The target was a cyclophilin-like domain-containing protein from Bacillota.

Target sequence: MKYYINDTLVPVIWEDNASTRSLMEDVSEGDMVISMSRYGGNEQVGSLRKQYRSNDKQMTTHNGDIVLYNSNNLVVFYGSNSWAYTKLGKIDLPEQEVTDLLSNEDVIITIKK

Starting nanobody, numbered sequentially along the chain: QVQLQESGGGLVQAGGSLRLSCAASGSTLSTKDMGWYRQAPGKEREFVAGIARNGITVYADSVKGRFTISRDNAKNTVYLQMNSLKPEDTAVYYCAVGEDSRSLPSLEKPDAYDYWGQGTQVTVSS

The two are predicted to dock like this:
């Protein structure tokens, strides 16, 4: 799956789990476009159109972590939080570059096949 | 002084629907986090649904797919549409508003909220 922040393709190391497989199925049928909003100074959050399968586990997030929250919210971090999330993947970029991409404005995430 | 007033509660048969309203005075809700909580007799108050100031919604597992939280900024009001009601949904429902930036999961914690309404009774008969 290709992951875009606005118009910038970023490298992502995807988890292989029930959630990411379900996401890949939907993306295979059409691009997923999510309007994100910054929240709490640490994260971009956007609502998904449906509930996805989740397996929440306690974790501490870092810059670039991509998670599913409450089964229907996509979250990408440029900071840290400790909570039970379903991990989807991680942006494979240096932490400062992740912060630069995510902290300055609300972004649009596009996920393509 | 922020005041919240719930309305729309009542008696309804299982499978029915109700729409709760929470009107605010003394605060502009468009910049706030809002939540609905409920408390059944002999139980602790529990999270039902939240709407973050950026519009993201969060639901307790027990109500997902049945309840919808929404906000009308022009009316300074938050709503809880409750469909497919079950006897287990019987409780006093409270709305709450929080003013501080927090992580999205903090919407599920009562200490995220600075002001609470007086509550409205919802009773679902079988």
């Amino acid at each position: 799956m290709k992951y875009y922040i606005n118009d910038t393709l970023v490298p992502v190391i995807w988890e292989d789990n029930a959630s990411t497989r379900s996401l890949m199925e939907d993306v295979s049928e059409g691009d997923m476009v999510i309007s994100m909003s910054r929240y709490g100074g640490n994260e971009q959050v956007g609502s998904l159109r449906k509930q996805y399968r989740s397996n929440d586990k306690q974790m501490t997030t870092h810059n670039g972590d991509i998670v599913l929250y409450n089964s229907n919210n996509l979250v990408v971090f440029y900071g840290s939080n400790s909570w039970a999330y379903t991990k989807l993947g991680k942006i494979d970029l240096p932490e400062q570059e992740v912060t630069d991409l995510l902290s300055n404005e609300d972004v649009i995430i596009t996920i393509k096949k | 002084q922020v005041q919240l007033q719930e309305s729309g509660g009542g008696l309804v048969q299982a499978g029915g629907s109700l729409r709760l309203s929470c009107a605010a005075s003394g605060s502009t809700l468009s910049t706030k986090d809002m939540g609905w909580y409920r408390q059944a007799p002999g139980k602790e108050r529990e999270f039902v649904a939240g709407i973050a100031r950026n519009g993201i919604t969060v639901y307790a597992d027990s109500v997902k797919g049945r309840f919808t939280i929404s906000r009308d900024n022009a009316k300074n009001t938050v709503y809880l549409q409750m469909n497919s009601l079950k006897p287990e949904d019987t409780a006093v429902y409270y709305c709450a508003v929080g003013e501080d930036s927090r992580s999205l999961p903090s919407l599920e914690k009562p200490d995220a909220y600075d002001y609470w309404g007086q509550g409205t009774q919802v009773t679902v008969s079988s």

Every structure and binding outcome here came from computation, not measurement.

In the p.Tyr59Trp variant, the predicted interaction with the target was weakened. This CDR2 residue hydrogen-bonded to target Asn70 through its backbone both before and after the mutation, so the larger ring added no contact. Binder Arg53 meanwhile stopped packing against target Tyr39, for no evident reason. The starting design remained the parent.

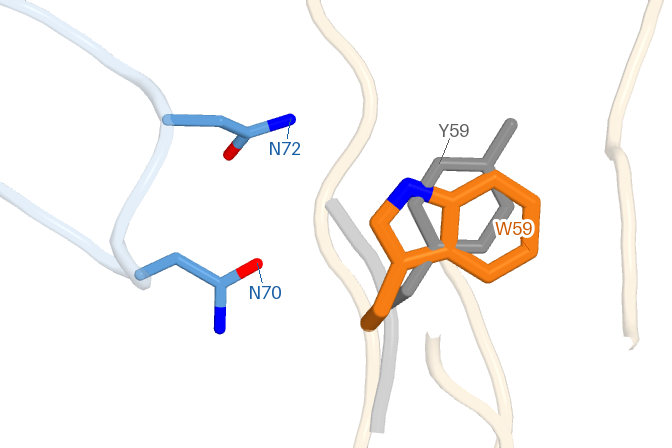
Close-up of p.Tyr59Trp with target Asn70 and Asn72, showing the old side chain in gray, the new one in orange and target residues in blue. Only one of the repeated predictions is pictured each time, with dashes for its possible hydrogen bonds; the text counts only contacts that most of the models share.

Following p.Glu108Pro, the target was expected to be bound far worse than by the parent. The CDR3 glutamate had hydrogen-bonded to target Tyr69, whereas the variant could not be placed reliably on the target. Proline cannot make that side-chain bond and restricts the backbone, and either effect may have contributed.

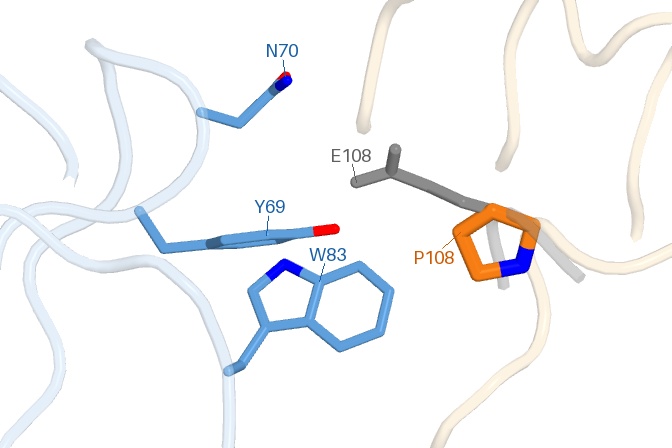
The p.Glu108Pro variant laid onto the parent's pose, with target Tyr69, Asn70 and Trp83.

The effect of p.Leu104Gln, relative to the parent, was to reduce predicted binding. Leu104 in CDR3 had rested against target Tyr39, Val45 and Tyr69 while its backbone bonded to target Glu43. The variant's binding mode was uncertain, but a polar amide probably suited this largely hydrophobic patch less well than leucine.

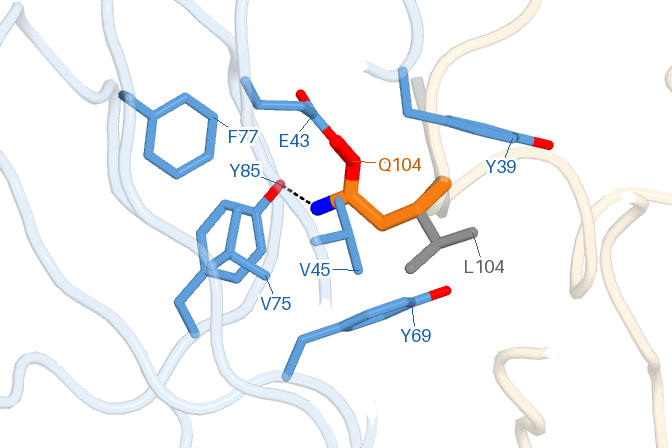
Close-up of p.Leu104Gln among target residues including Tyr39, Glu43, Val45 and Tyr69.

The p.Ser101Leu variant looked like a far better binder than the parent in the prediction. Ser101 in CDR3 had made no steady target contact, and the leucine only grazed target Tyr39 and Gly40. Binder Leu104 gained packing against target Asn73, while framework Lys64 lost its packing against target Gln51 and Asn70. These small shifts did not explain so large a gain, although an effect on loop conformation was possible. This variant became the parent.

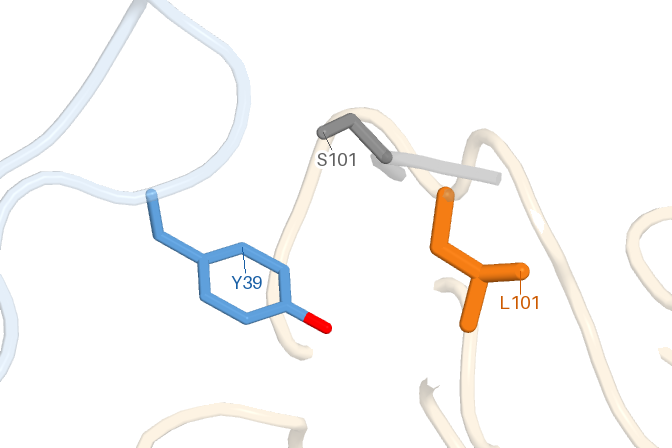
Close-up of p.Ser101Leu beside target Tyr39.

In terms of binding the target, p.Leu104Tyr was predicted to make the nanobody far inferior to the parent. Leucine had fitted against target Val45, Tyr69 and Asn73, with a backbone bond to target Glu43, and no dependable arrangement emerged with tyrosine. The longer, hydroxyl-tipped ring may have been difficult to accommodate there.

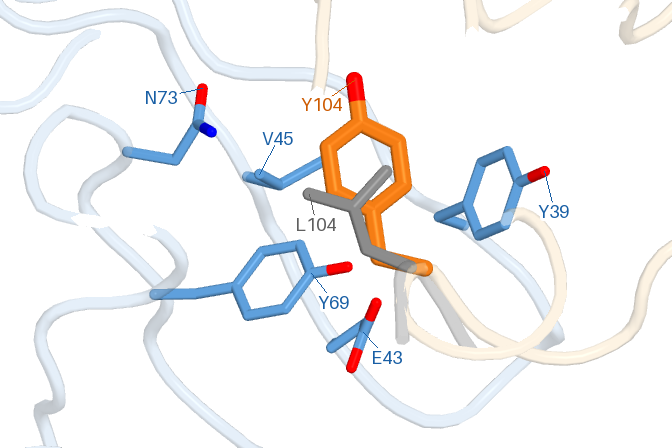
Close-up of p.Leu104Tyr with target Tyr39, Glu43, Val45, Tyr69 and Asn73.

Following p.Arg53His, the modelled complex was about as stable as the parent's. Histidine lay against target Tyr39 just as the CDR2 arginine had, suggesting that this contact needed a surface to meet the ring more than it needed a positive charge. The mutation was not carried forward.

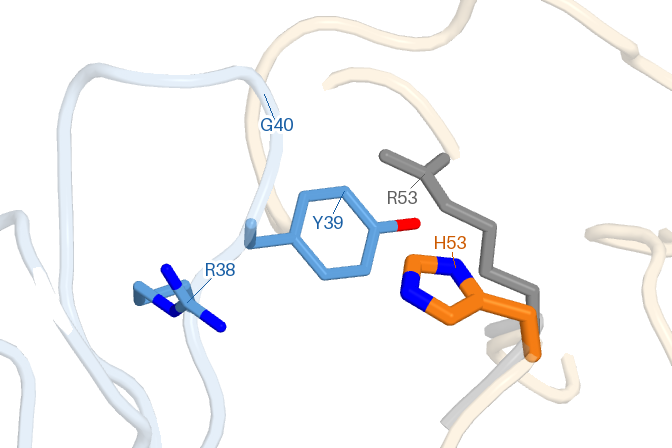
Close-up of p.Arg53His with target Arg38, Tyr39 and Gly40.

In the p.Asp33Glu/p.Val58Ile/p.Leu101Arg variant, the computed interaction was weakened. Glu33 in CDR1 preserved the hydrogen bond and packing with target Tyr39, and Ile58 in CDR2 met target Tyr69 and Asn70 as valine had. Binder Arg101 brushed target Gly40 but no longer Tyr39, while binder Lys64 gained packing with target Asn70 and a hydrogen bond to Ser71. The contacts offered no clear explanation; losing the previously beneficial leucine was a plausible cause, but it was not isolated.

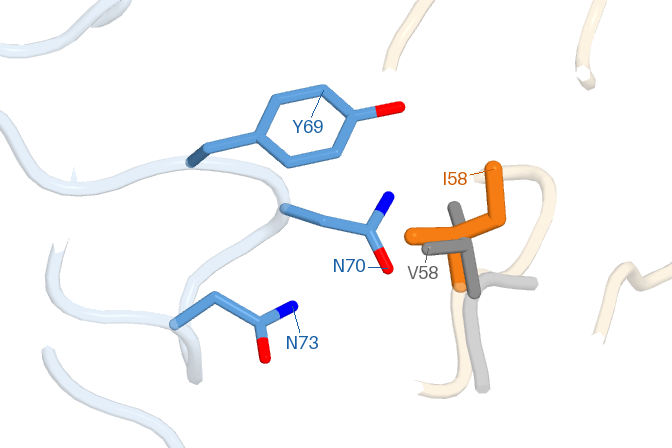
Close-up of p.Val58Ile with target Tyr69, Asn70 and Asn73.

Following p.Pro105Ser, the target was predicted to be bound better than by the parent. The CDR3 proline had packed against target Tyr69, Trp83 and Tyr85. Serine gave up the Tyr85 contact but hydrogen-bonded to target Asn81, and nearby binder Ser103 acquired a bond to target Glu43. Polar interactions beside the aromatic patch apparently outweighed the lost packing. The mutation joined p.Ser101Leu in the parent.

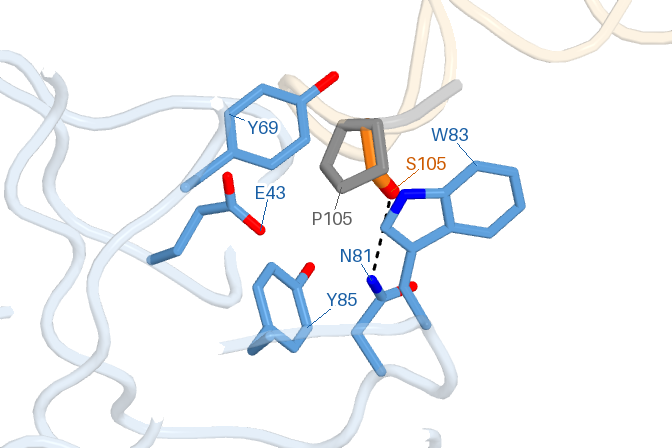
Close-up of p.Pro105Ser with target Glu43, Tyr69, Asn81, Trp83 and Tyr85.

Relative to the parent, p.Arg53Tyr/p.Leu104Phe/p.Lys109Arg did essentially nothing to predicted binding. Binder Tyr53 stayed against target Tyr39 and added a hydrogen bond to the Gly40 backbone, while binder Arg109 lay on target Trp83 as lysine had. Binder Phe104 retained target Glu43, Val45 and Tyr69 as partners but exchanged Asn73 for Tyr39. Hydrogen bonds appeared at binder Asn54 and Lys64, while binder Ser103 lost its bond to target Glu43. A nonpolar ring thus seemed tolerable at position 104, at least in this combination. The parent was retained.

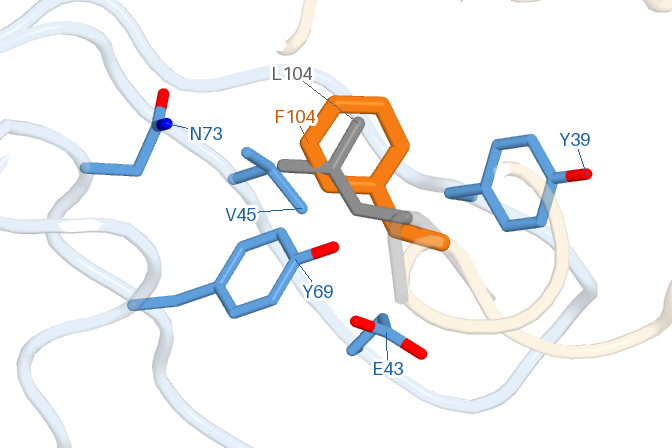
Close-up of p.Leu104Phe with target Tyr39, Glu43, Val45, Tyr69 and Asn73.

For target binding, p.Val58Thr/p.Tyr59Lys/p.Leu101Asn was expected to leave the nanobody inferior to the parent. Binder Thr58 kept valine's packing with target Tyr69 and Asn70 and added hydrogen bonds to them, and binder Lys59 preserved the backbone bond to Asn70. Binder Asn101 made fuller contact with target Tyr39 than leucine had, but binder Ser105 came away from target Tyr69. The added bonds may not have repaid the cost of removing water from polar groups, although no single mutation could be blamed.

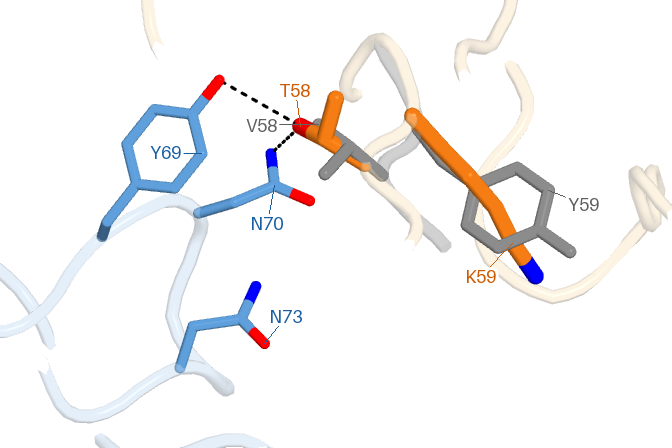
Close-up of p.Val58Thr/p.Tyr59Lys with target Tyr69, Asn70 and Asn73.

Following p.Leu101Arg/p.Arg102Gln/p.Ser103Thr, the complex was computed to be less stable. Binder position 101 still only skimmed target Tyr39 and Gly40. Binder Gln102 lacked arginine's hydrogen bond to the target Gly40 backbone, and binder Thr103 merely rested on target Asn81, whereas serine had bonded to Glu43 and Asn81. Losing these CDR3 bonds, the leucine or both probably outweighed a new bond between binder Lys64 and target Ser71.

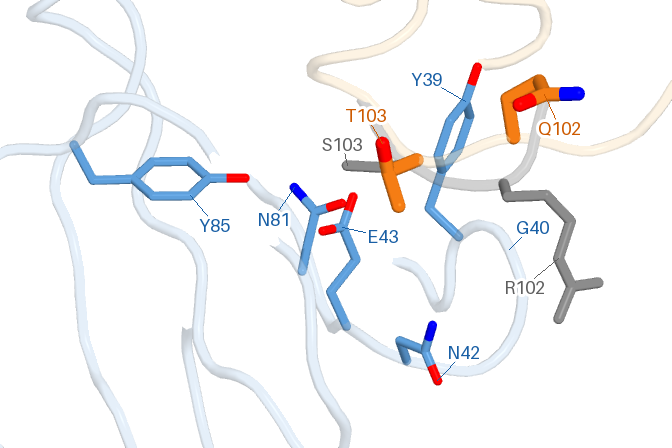
Close-up of p.Arg102Gln/p.Ser103Thr with target residues including Tyr39, Gly40, Glu43 and Asn81.

In the p.Arg53Lys variant, the predicted interaction was preserved at about the parent's level. Lysine took over arginine's packing against target Tyr39, consistent with the tolerance already seen with histidine. The parent kept Arg53.

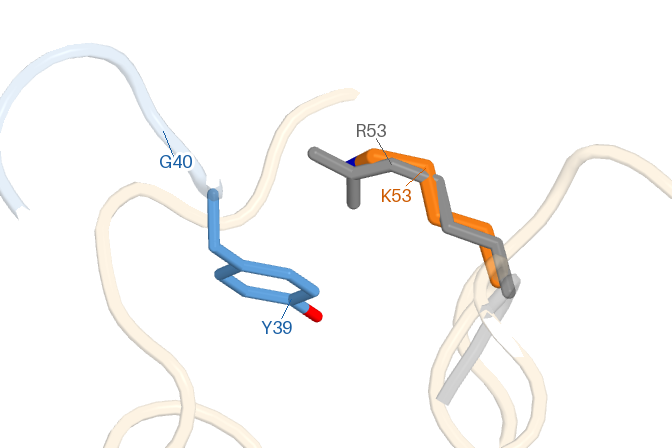
Close-up of p.Arg53Lys with target Tyr39 and Gly40.

After p.Asp33Thr/p.Val58Gly/p.Ser105Gln, the target was expected to be bound far worse than by the parent. The replaced residues had anchored each CDR: Asp33 to target Tyr39, Val58 to target Tyr69 and Asn70, and Ser105 to target Tyr69, Asn81 and Trp83. No trustworthy complex was obtained for the variant. Glycine necessarily removed valine's packing surface, but its effect could not be separated from those of the other mutations.

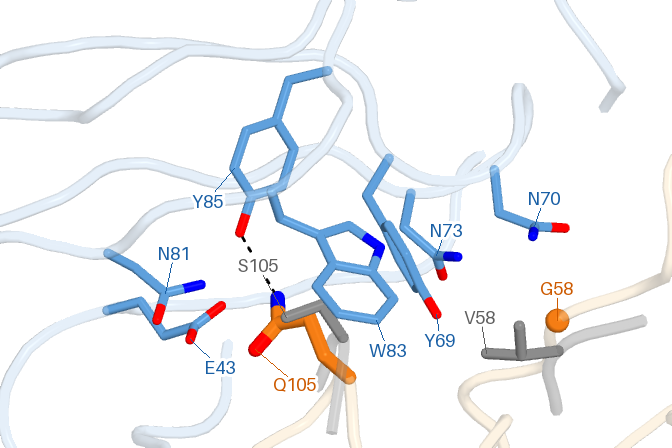
Close-up of p.Val58Gly/p.Ser105Gln with target residues including Tyr69, Asn70, Asn81 and Trp83.

The effect of p.Leu101Gly/p.Leu104Met/p.Glu108Asn was to reduce predicted binding sharply. Binder Gly101 kept only a faint contact with target Gly40, and binder Met104 occupied much the same patch as leucine, meeting target Tyr39 instead of Asn73. Binder Asn108 still packed against target Tyr69 and Trp83 and now hydrogen-bonded to both. Although binder Ser105 gained bonds to target Glu43, binder Ile56 lost its packing with target Val45, and binder Lys64 and Ser103 lost bonds to target Asn70 and Asn81, respectively. These mixed changes did not readily account for the size of the decline.

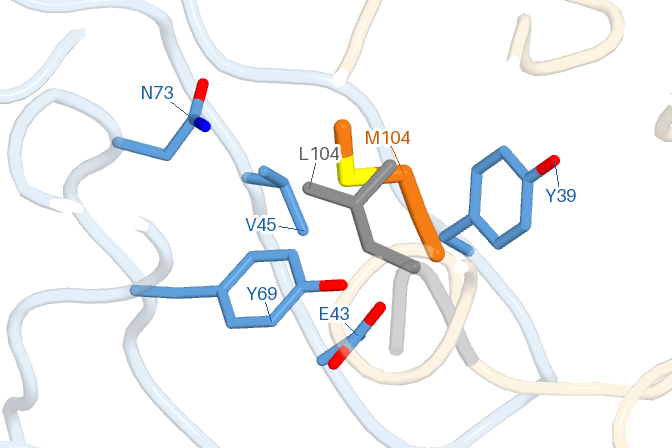
Close-up of p.Leu104Met with target Tyr39, Glu43, Val45, Tyr69 and Asn73.

In terms of modelled binding, p.Ser103Asn/p.Leu104Tyr/p.Glu108Tyr made the nanobody far inferior to the parent. The original CDR3 side chains had supplied hydrogen bonds to target Glu43, Tyr69 and Asn81 and packing around target Val45, Tyr69 and Trp83. The variant's placement was too uncertain to assign contacts. Tyrosine at position 104 had been very damaging alone and might have sufficed here.

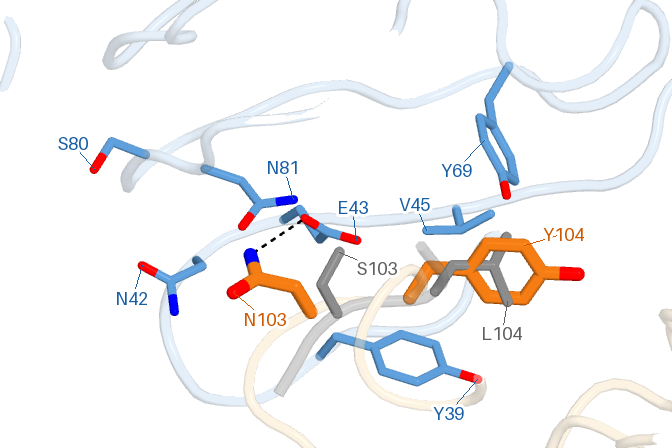
Close-up of p.Ser103Asn/p.Leu104Tyr with target residues including Glu43, Val45, Tyr69 and Asn81.

Following p.Asp33Asn/p.Ile56Met/p.Leu104Tyr, the predicted complex was far less stable. Binder Asn33 lost aspartate's hydrogen bond to target Tyr39, and binder Ala52 also left that ring. Binder Tyr104 lay against target Tyr39 and Val45 but no longer Tyr69 or Asn73, which binder Met56 now reached while giving up isoleucine's contact with target Gly46. Binder Ser103 and Ser105 lost their bonds to target Asn81, although new bonds formed to target Ser37 and Glu43. The result again fitted a poor match for Tyr104, possibly compounded by the lost CDR1 anchor.

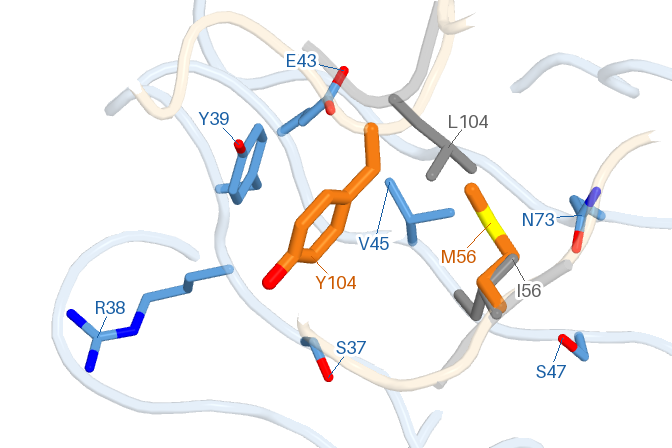
Close-up of p.Ile56Met/p.Leu104Tyr with target residues including Tyr39, Glu43, Val45 and Asn73.

In the p.Asn54Val/p.Arg102Lys/p.Ser105Pro variant, the predicted interaction was strengthened. Asn54 in CDR2 had only brushed target Ser37, Tyr39 and Val45, whereas valine packed against Ser37 and Tyr39, and binder Asp33 also gained packing on that ring. Binder Lys102 lost arginine's bond to the target Gly40 backbone. The restored Pro105 recovered target Tyr85, while the serine hydrogen bonds to target Glu43 and Asn81 disappeared, as did the packing of binder Glu108 on target Tyr69. Because serine had earlier outperformed proline, nonpolar packing by Val54 was a plausible contributor, but it was never tested alone. All three mutations were retained.

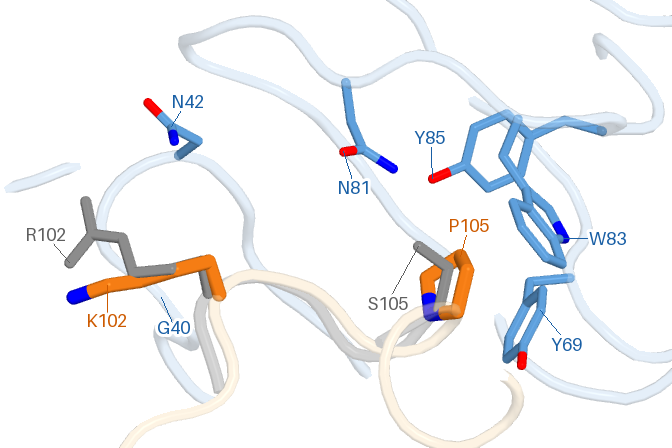
Close-up of p.Arg102Lys/p.Ser105Pro with target residues including Gly40, Tyr69, Asn81, Trp83 and Tyr85.

This variant was the best overall and was predicted to bind far better than the starting nanobody, with a confidently modelled interface. With position 105 back to proline, its net change was p.Asn54Val/p.Ser101Leu/p.Arg102Lys.

Final sequence: QVQLQESGGGLVQAGGSLRLSCAASGSTLSTKDMGWYRQAPGKEREFVAGIARVGITVYADSVKGRFTISRDNAKNTVYLQMNSLKPEDTAVYYCAVGEDLKSLPSLEKPDAYDYWGQGTQVTVSS

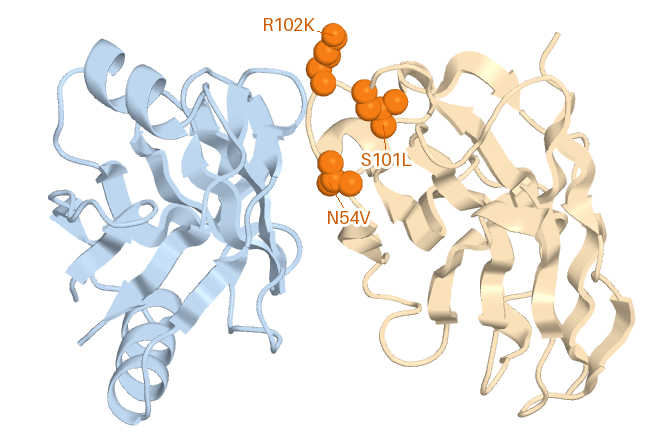
The whole final complex, with the target in pale blue, the binder in pale orange and side chains differing from the start as orange spheres.

Overall, the predictions favored a binder that covered target Tyr39, Val45, Tyr69 and Trp83 with compact nonpolar side chains, supported by well-placed hydrogen bonds. Binder Ala52, Val54, Ile56, Val58, Leu104 and Pro105 supplied most of that packing, with Lys109 lying on target Trp83. The acidic binder residues Asp33 and Glu108 bonded to target Tyr39 and Tyr69, respectively, while binder Tyr59 and Lys64 held target Asn70. Leucine was favored at binder position 101 despite its slight contact, and every combination that replaced it fared worse. Position 53 accepted arginine, histidine or lysine, and position 105 could use serine for hydrogen bonding or proline for packing. The predictions argued against glutamine and especially tyrosine at binder position 104, against proline at 108, and against assuming that extra hydrogen bonds alone would improve a design.